# Minibinder mutations against a Moniliophthora roreri carbohydrate-binding module

The target was a carbohydrate-binding module family 13 protein from Moniliophthora roreri.

Target sequence: MAPEAGKTYHIINLKTGNALDLADDGRVTGYELHGGENQRWRVEHDGNHFTLQTDKGPYLSRWSEDEGTPVVGSNDSCYWDIWPDRNNGSVFRLYVPGAPTPMNIDLSDHGNPANGTPVTLWTEWEGEHQAWKFEEC

Starting binder: VPPRFNPARFAGYTVERLERFLARRRRKHERRLRASKGYSEEDIAEALAHYERMSAENIEQHRAFLAARQ

Here is the predicted structure of the unmutated complex.
């Protein structure tokens, strides 16, 4: 189901089943789903420009738009474009708005299932480690 | 559908310039894939094939765009 404004989601990596998780050090990683506040992401949007805010307060953010940039939590809002996966309309990809080539979030090392695996910005390809399920929580 | 490339960024490019830009980004993409853990040669080939398909489509769209402006 496409994410709806005002709703909160667990955001689950298609390949590994790990949740999008805000770590204590401010990095965003893949981590085993436990349902804590740092894995609960409130979605708001204006058209296709989305913000995703943990129940702890920080927004899903980035300090740069270069490939390989870590995804982080920030107290300042940050926009993402969320689109269905090209091959599977039930899952989604989070893109940097206005990037010159498609740049989306990526669970590092081809979706390493280890807890704490960094989520970074990466050029889009068909890898399922770049696709995410939004599960209302 | 998600945009493959941002056409506004390329409105002033010749086809040749766009081709050079996309080729440079391909080399960077391949380099990062090879430096990352968890990617077999088959995985790298799939990622680069995806990139090449996107590039070819955008080059052809750009040719049509320039032709329509003539």
């Amino acid at each position: 189901m496409a994410p709806e404004a005002g709703k909160t989601y667990h955001i689950i990596n298609l390949k590994t089943g790990n949740a999008l998780d805000l770590a204590d050090d401010g990095r965003v990683t893949g981590y085993e789903l436990h349902g804590g506040e740092n894995q609960r992401w409130r979605v708001e949007h204006d058209g296709n420009h989305f913000t995703l805010q943990t129940d702890k307060g920080p927004y899903l953010s980035r300090w740069s738009e270069d490939e390989g940039t870590p995804v982080v939590g920030s107290n300042d809002s940050c926009y993402w474009d969320i689109w269905p996966d090209r091959n599977n309309g039930s899952v989604f990809r989070l893109y940097v708005p206005g990037a010159p080539t498609p740049m989306n979030i990526d669970l590092s090392d081809h979706g390493n299932p280890a807890n704490g695996t960094p989520v970074t910005l990466w050029t889009e390809w068909e890898g399922e480690h770049q696709a995410w399920k939004f599960e209302e929580c | 559908v998600p945009p493959r490339f941002n056409p506004a960024r390329f409105a002033g490019y010749t086809v040749e310039r766009l081709e050079r830009f996309l080729a440079r980004r391909r080399r960077k993409h391949e380099r990062r894939l090879r430096a990352s853990k968890g990617y077999s040669e088959e995985d790298i080939a799939e990622a680069l094939a995806h990139y090449e398909r996107m590039s070819a489509e955008n080059i052809e769209q750009h040719r049509a765009f320039l032709a329509a402006r003539q």

All structures and binding effects described here were predicted by computation, not measured.

## K37G

Summary for K37G: a large predicted setback against the starting design. Binder Lys37, in the loop between the helices, had rested against target Asp109 and hydrogen-bonded to it through its backbone. With glycine, the binder could not be placed reliably on the target. Losing a positive side chain beside the aspartate, or loosening the loop, may have been responsible.

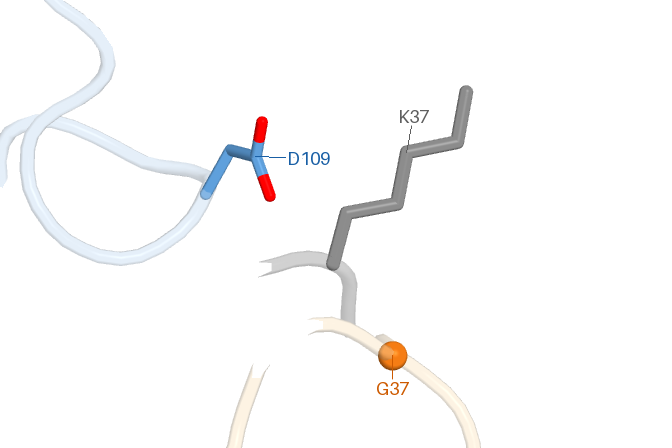
K37G beside target Asp109, with the old side chain gray, the new one orange and target residues blue. Dashes in these pictures mark polar contacts in a single prediction; a bond that most other predictions lack is treated as absent in the text.

## D43E

The D43E variant was predicted to bind the target far worse. Binder Asp43, in helix 2, had lain against target His110 and hydrogen-bonded to it. Glutamate kept the charge but added a methylene, and no trustworthy complex emerged, suggesting that the acid's reach mattered. The starting design remained the running best.

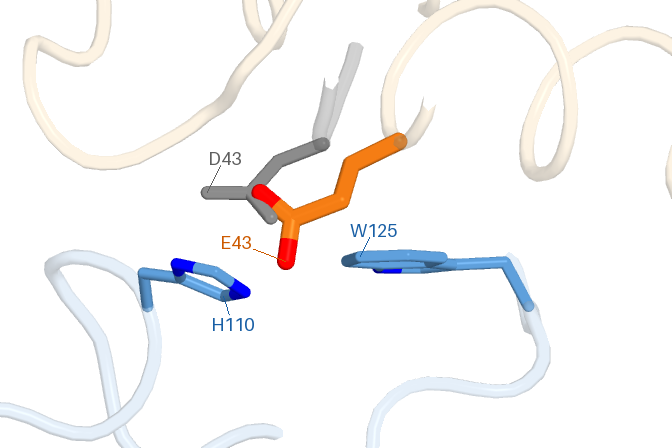
D43E with target His110 and Trp125.

## R4W/L33M

R4W/L33M was worth a look, because it improved predicted binding. Binder Arg4 had pressed against target Arg86, putting like charges together, whereas Trp4 lay on target Pro102. In helix 1, binder Leu33 had touched target Trp122, and the longer Met33 reached Trp125 as well.

Relief of repulsion and broader nonpolar contact may have outweighed the hydrogen bonds lost from binder Arg32 and Ser36, but neither mutation was tested alone. Both were carried forward.

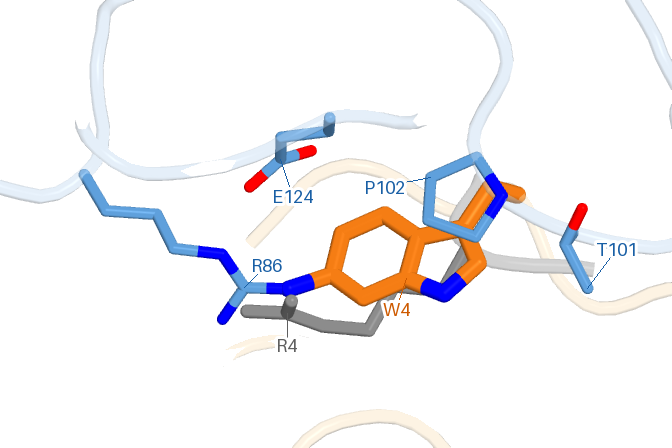
R4W with target Arg86, Thr101, Pro102 and Glu124, the old binder laid onto the new pose.

## D43V

As a variant of the running best, D43V was a far weaker predicted binder. Binder Asp43 had hydrogen-bonded to target His110 and touched both it and Trp125. With valine, which cannot make that bond and suits helices poorly, the binding pose was uncertain. Together with D43E, this suggested a need for a short polar side chain.

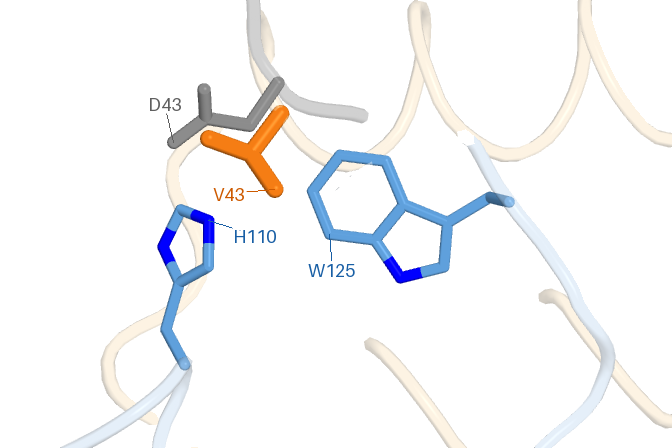
D43V with target His110 and Trp125.

## N58S

Summary for N58S: a predicted improvement. Binder Asn58, in helix 2, had only grazed target Pro100, while Ser58 hydrogen-bonded to that proline's backbone. The smaller side chain probably put a donor at a better distance.

Binder Trp4, Phe5 and Arg9 also gained contacts with target Thr101, Pro100 and Gly98, respectively, although some packing was lost elsewhere. N58S joined R4W/L33M in the running best.

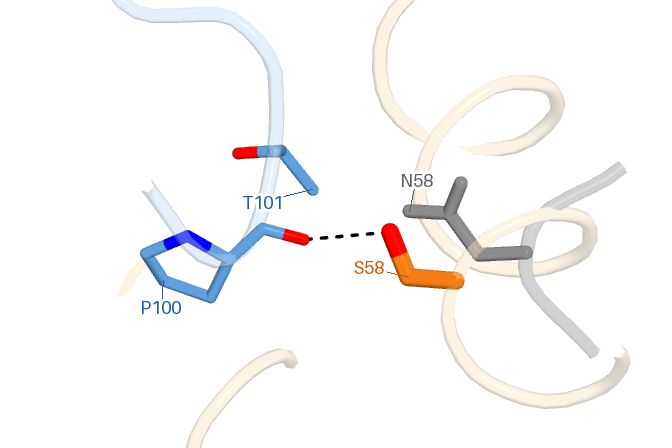
N58S with target Pro100 and Thr101.

## Y39F

The Y39F variant bound the target far worse in the prediction. Binder Tyr39, in the loop between the helices, had nestled against target Asp109, His110 and Trp125, with hydrogen bonds to His129 and the His110 backbone. Phenylalanine kept the packing but lost those bonds. This pointed to the hydroxyl as an anchor for which the ring alone could not substitute.

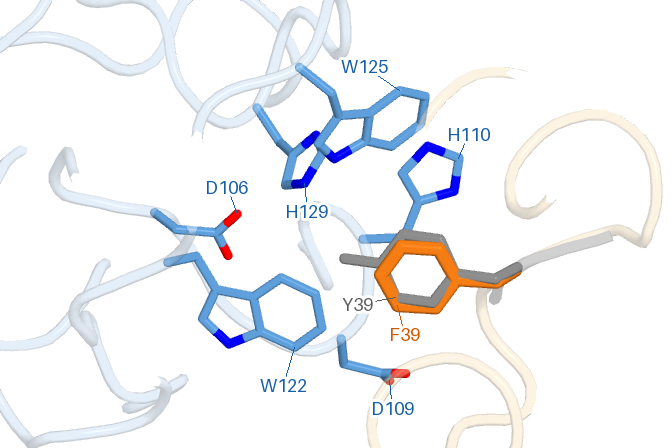
Y39F with target Asp106, Asp109, His110, Trp122, Trp125 and His129.

## F5L/F21Y

F5L/F21Y merited a look, because it impaired predicted binding. Binder Phe5, in the N-terminal loop, and Phe21, in helix 1, had both leaned on target Pro100, and so did their replacements. Nearby, binder Arg9 lost its packing on target Gly98, and binder Arg25 its packing on Pro100.

Aromatic faces suit proline, so removing one ring or adding a hydroxyl to the other may have disturbed the fit. The two effects could not be separated.

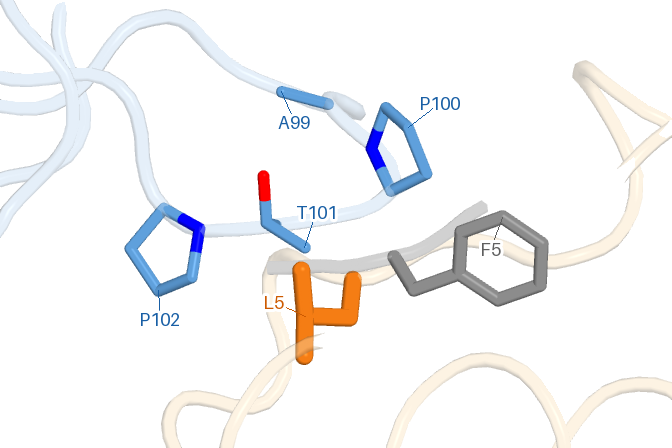
F5L with target Ala99, Pro100, Thr101 and Pro102.

## Y39R

As a variant of the running best, Y39R was expected to be a weaker binder. Binder Arg39 still touched target Trp125, but lost tyrosine's packing on Asp109 and His110 and its hydrogen bonds to His110 and His129. Both replacements at this position lacked those bonds, supporting a role for the hydroxyl. The contacts did not explain why arginine cost less than phenylalanine.

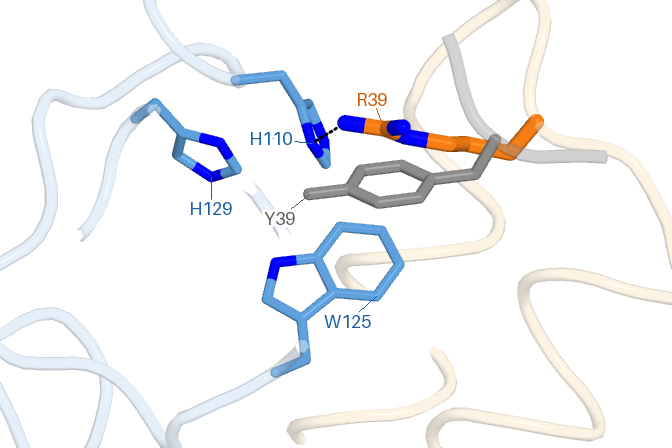
Y39R with target His110, Trp125 and His129, the old binder laid onto the new pose.

## S55P

Summary for S55P: a predicted setback. Binder Ser55 had just brushed target Thr101, and proline made no consistent contact. Proline lacks the backbone NH that a helix needs, so distortion of helix 2 seemed a likelier cause than losing so light a touch.

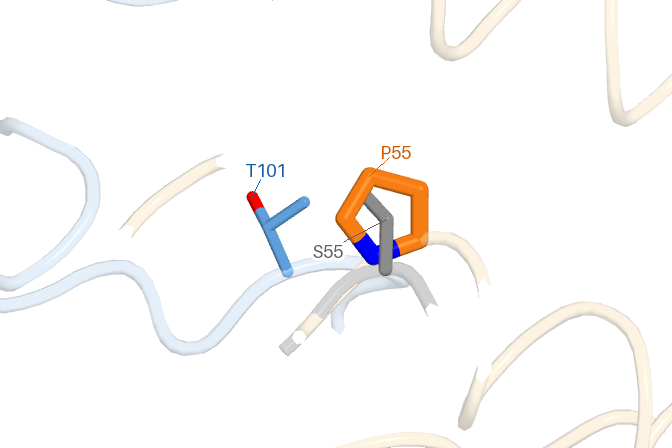
S55P with target Thr101.

## L22M

The L22M variant was predicted to bind the target worse. Binder Leu22, in helix 1, had sat against target Pro100. Methionine kept that contact and added Thr101, while binder Met54 lost touch with target Arg86. These changes did not clearly explain the result, though branched leucine may have fitted more snugly than flexible methionine.

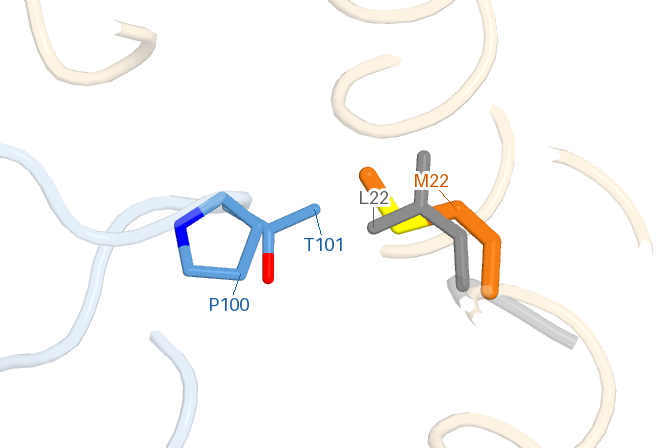
L22M with target Pro100 and Thr101.

## H50K

H50K was of interest because it weakened computed binding. Binder His50, in helix 2, had hydrogen-bonded to target Glu124 and lain against both Glu124 and Trp125. Lysine formed salt bridges with target Glu124 and Glu126 but left Trp125. Ion pairs on a protein surface compete with water, and these apparently did not make up for the ring's fit.

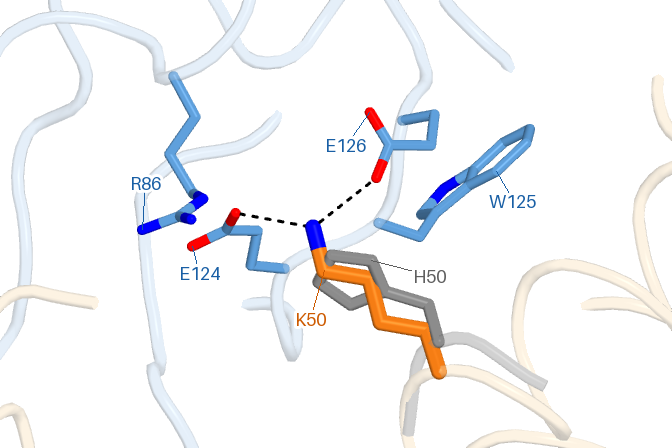
H50K with target Arg86, Glu124, Trp125 and Glu126.

## S55G

As a variant of the running best, S55G was a weaker predicted binder. Binder Ser55's faint contact with target Thr101 disappeared, and no other contact changed. Glycine, like proline, tends to destabilize helices, so both results at this position may have reflected the integrity of helix 2.

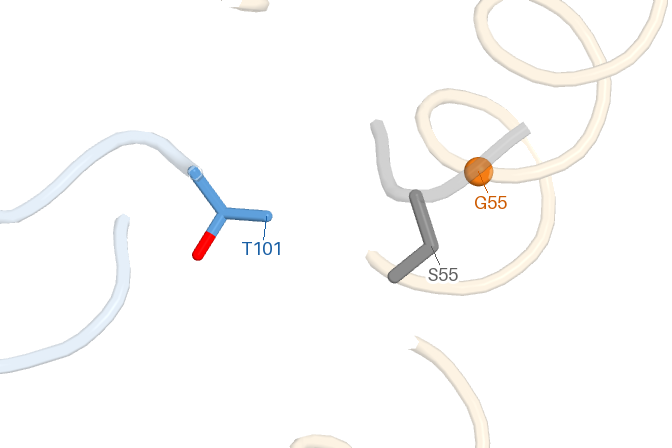
S55G with target Thr101.

## L22A/H50N

Summary for L22A/H50N: a setback in predicted binding. Binder Ala22 no longer reached target Pro100. Binder Asn50 touched target Glu126 in place of histidine's contacts with Glu124 and Trp125. The binder's N-terminal contacts also shifted, and its Arg9 lost a salt bridge to target Glu65. Either smaller side chain could have accounted for the decline.

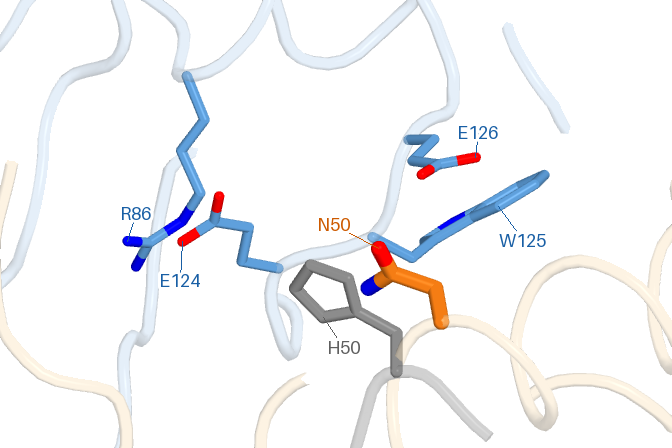
H50N with target Arg86, Glu124, Trp125 and Glu126.

## H50D/Y51S

The H50D/Y51S variant was modelled as binding the target far worse. Binder Asp50 stayed against target Trp125 and hydrogen-bonded to the Glu126 backbone, but lost Glu124 and brought negative charge close to Glu126. Binder Tyr51 had covered target Thr101 and Thr123, whereas serine hardly reached Thr123.

Repulsion and the missing tyrosine ring were both plausible causes, and their shares were unknown. None of the replacements for binder His50 had engaged target Glu124 and Trp125 together.

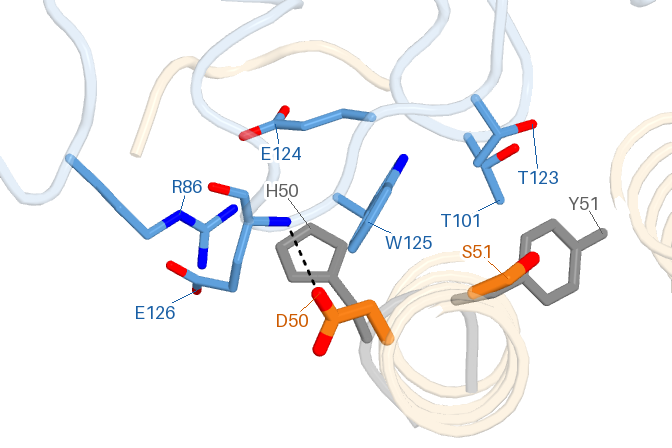
H50D/Y51S with target Arg86, Thr101, Thr123, Glu124, Trp125 and Glu126.

## R25A

R25A deserved a look, because it reduced predicted binding. Binder Arg25, in helix 1, had lain along target Pro100 and hydrogen-bonded to Thr101. Alanine only skimmed Thr101, and binder Trp4, Arg9 and Leu22 also lost contacts with the same target loop. Arginine's long stem and polar tip probably helped seat that loop against the binder.

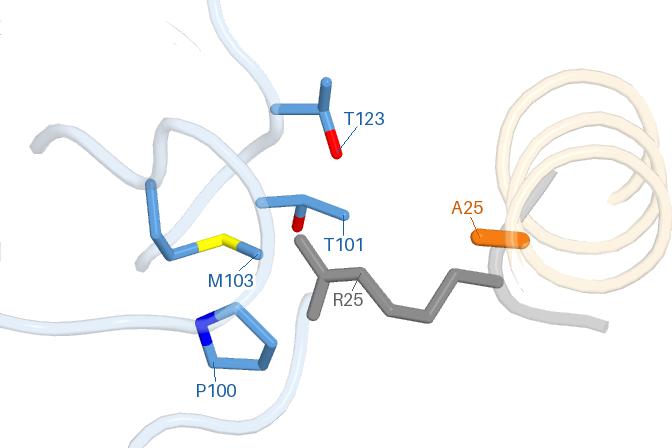
R25A with target Pro100, Thr101, Met103 and Thr123.

## R32N

As a variant of the running best, R32N was predicted to be a stronger binder. Binder Arg32, in helix 1, had rested on target Glu67 and Trp122. Asparagine kept both contacts and added a hydrogen bond to Glu67, so a short amide apparently suited this spot better than a long cation.

The gain came although binder His29 lost contact with target Trp122 and binder Lys37 lost its backbone bond to target Asp109. R32N was carried forward.

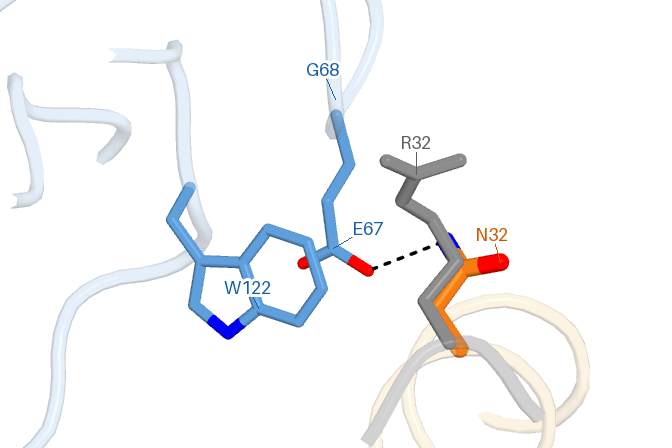
R32N with target Glu67, Gly68 and Trp122.

## Final design

The best design overall combined R4W, N58S, L33M and R32N. It was predicted to bind far better than the starting design, and its interface was modelled with confidence.

Final binder: VPPWFNPARFAGYTVERLERFLARRRRKHERNMRASKGYSEEDIAEALAHYERMSAESIEQHRAFLAARQ

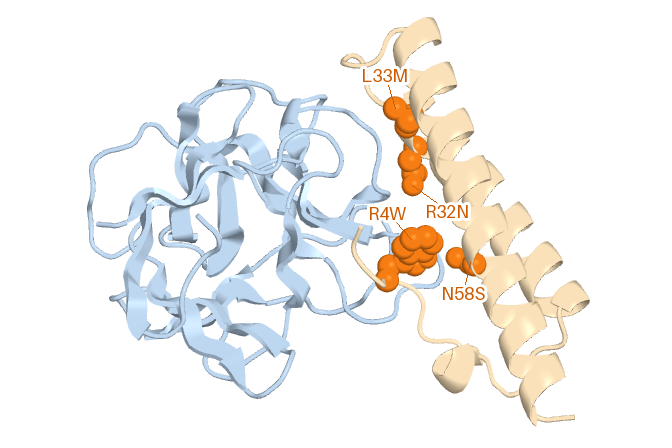
The final complex, with the target pale blue, the binder pale orange and the side chains that differ from the start as orange spheres.

## What the target wants from a binder

Around the target loop from Gly98 to Pro102, the predictions favored nonpolar cover backed by hydrogen bonds. Binder Phe5, Phe10, Phe21 and Leu22 surrounded target Pro100, while binder Trp4, Tyr51 and Met54 met target Thr101 and its neighbors. A long donor at binder position 25 and a small hydroxyl at 58 secured this loop. Tryptophan at 4 was favored only as tested, together with Met33.

Around target His110, Trp122 and Trp125, the predictions favored tyrosine with its hydroxyl at binder position 39, the short acid Asp43, histidine at 50 and the nonpolar reach of Met33. Near target Glu67, they favored a short amide at binder position 32.

The predictions argued against glycine at binder position 37, glycine or proline at 55, and lengthening Asp43 or making it nonpolar. Less certainly, since these came from paired mutations, they discouraged shrinking binder Leu22 or Tyr51 and placing like charges beside target Arg86 or Glu126. Added salt bridges or wider contact were no guarantee of better predicted binding when they displaced a side chain that already fitted.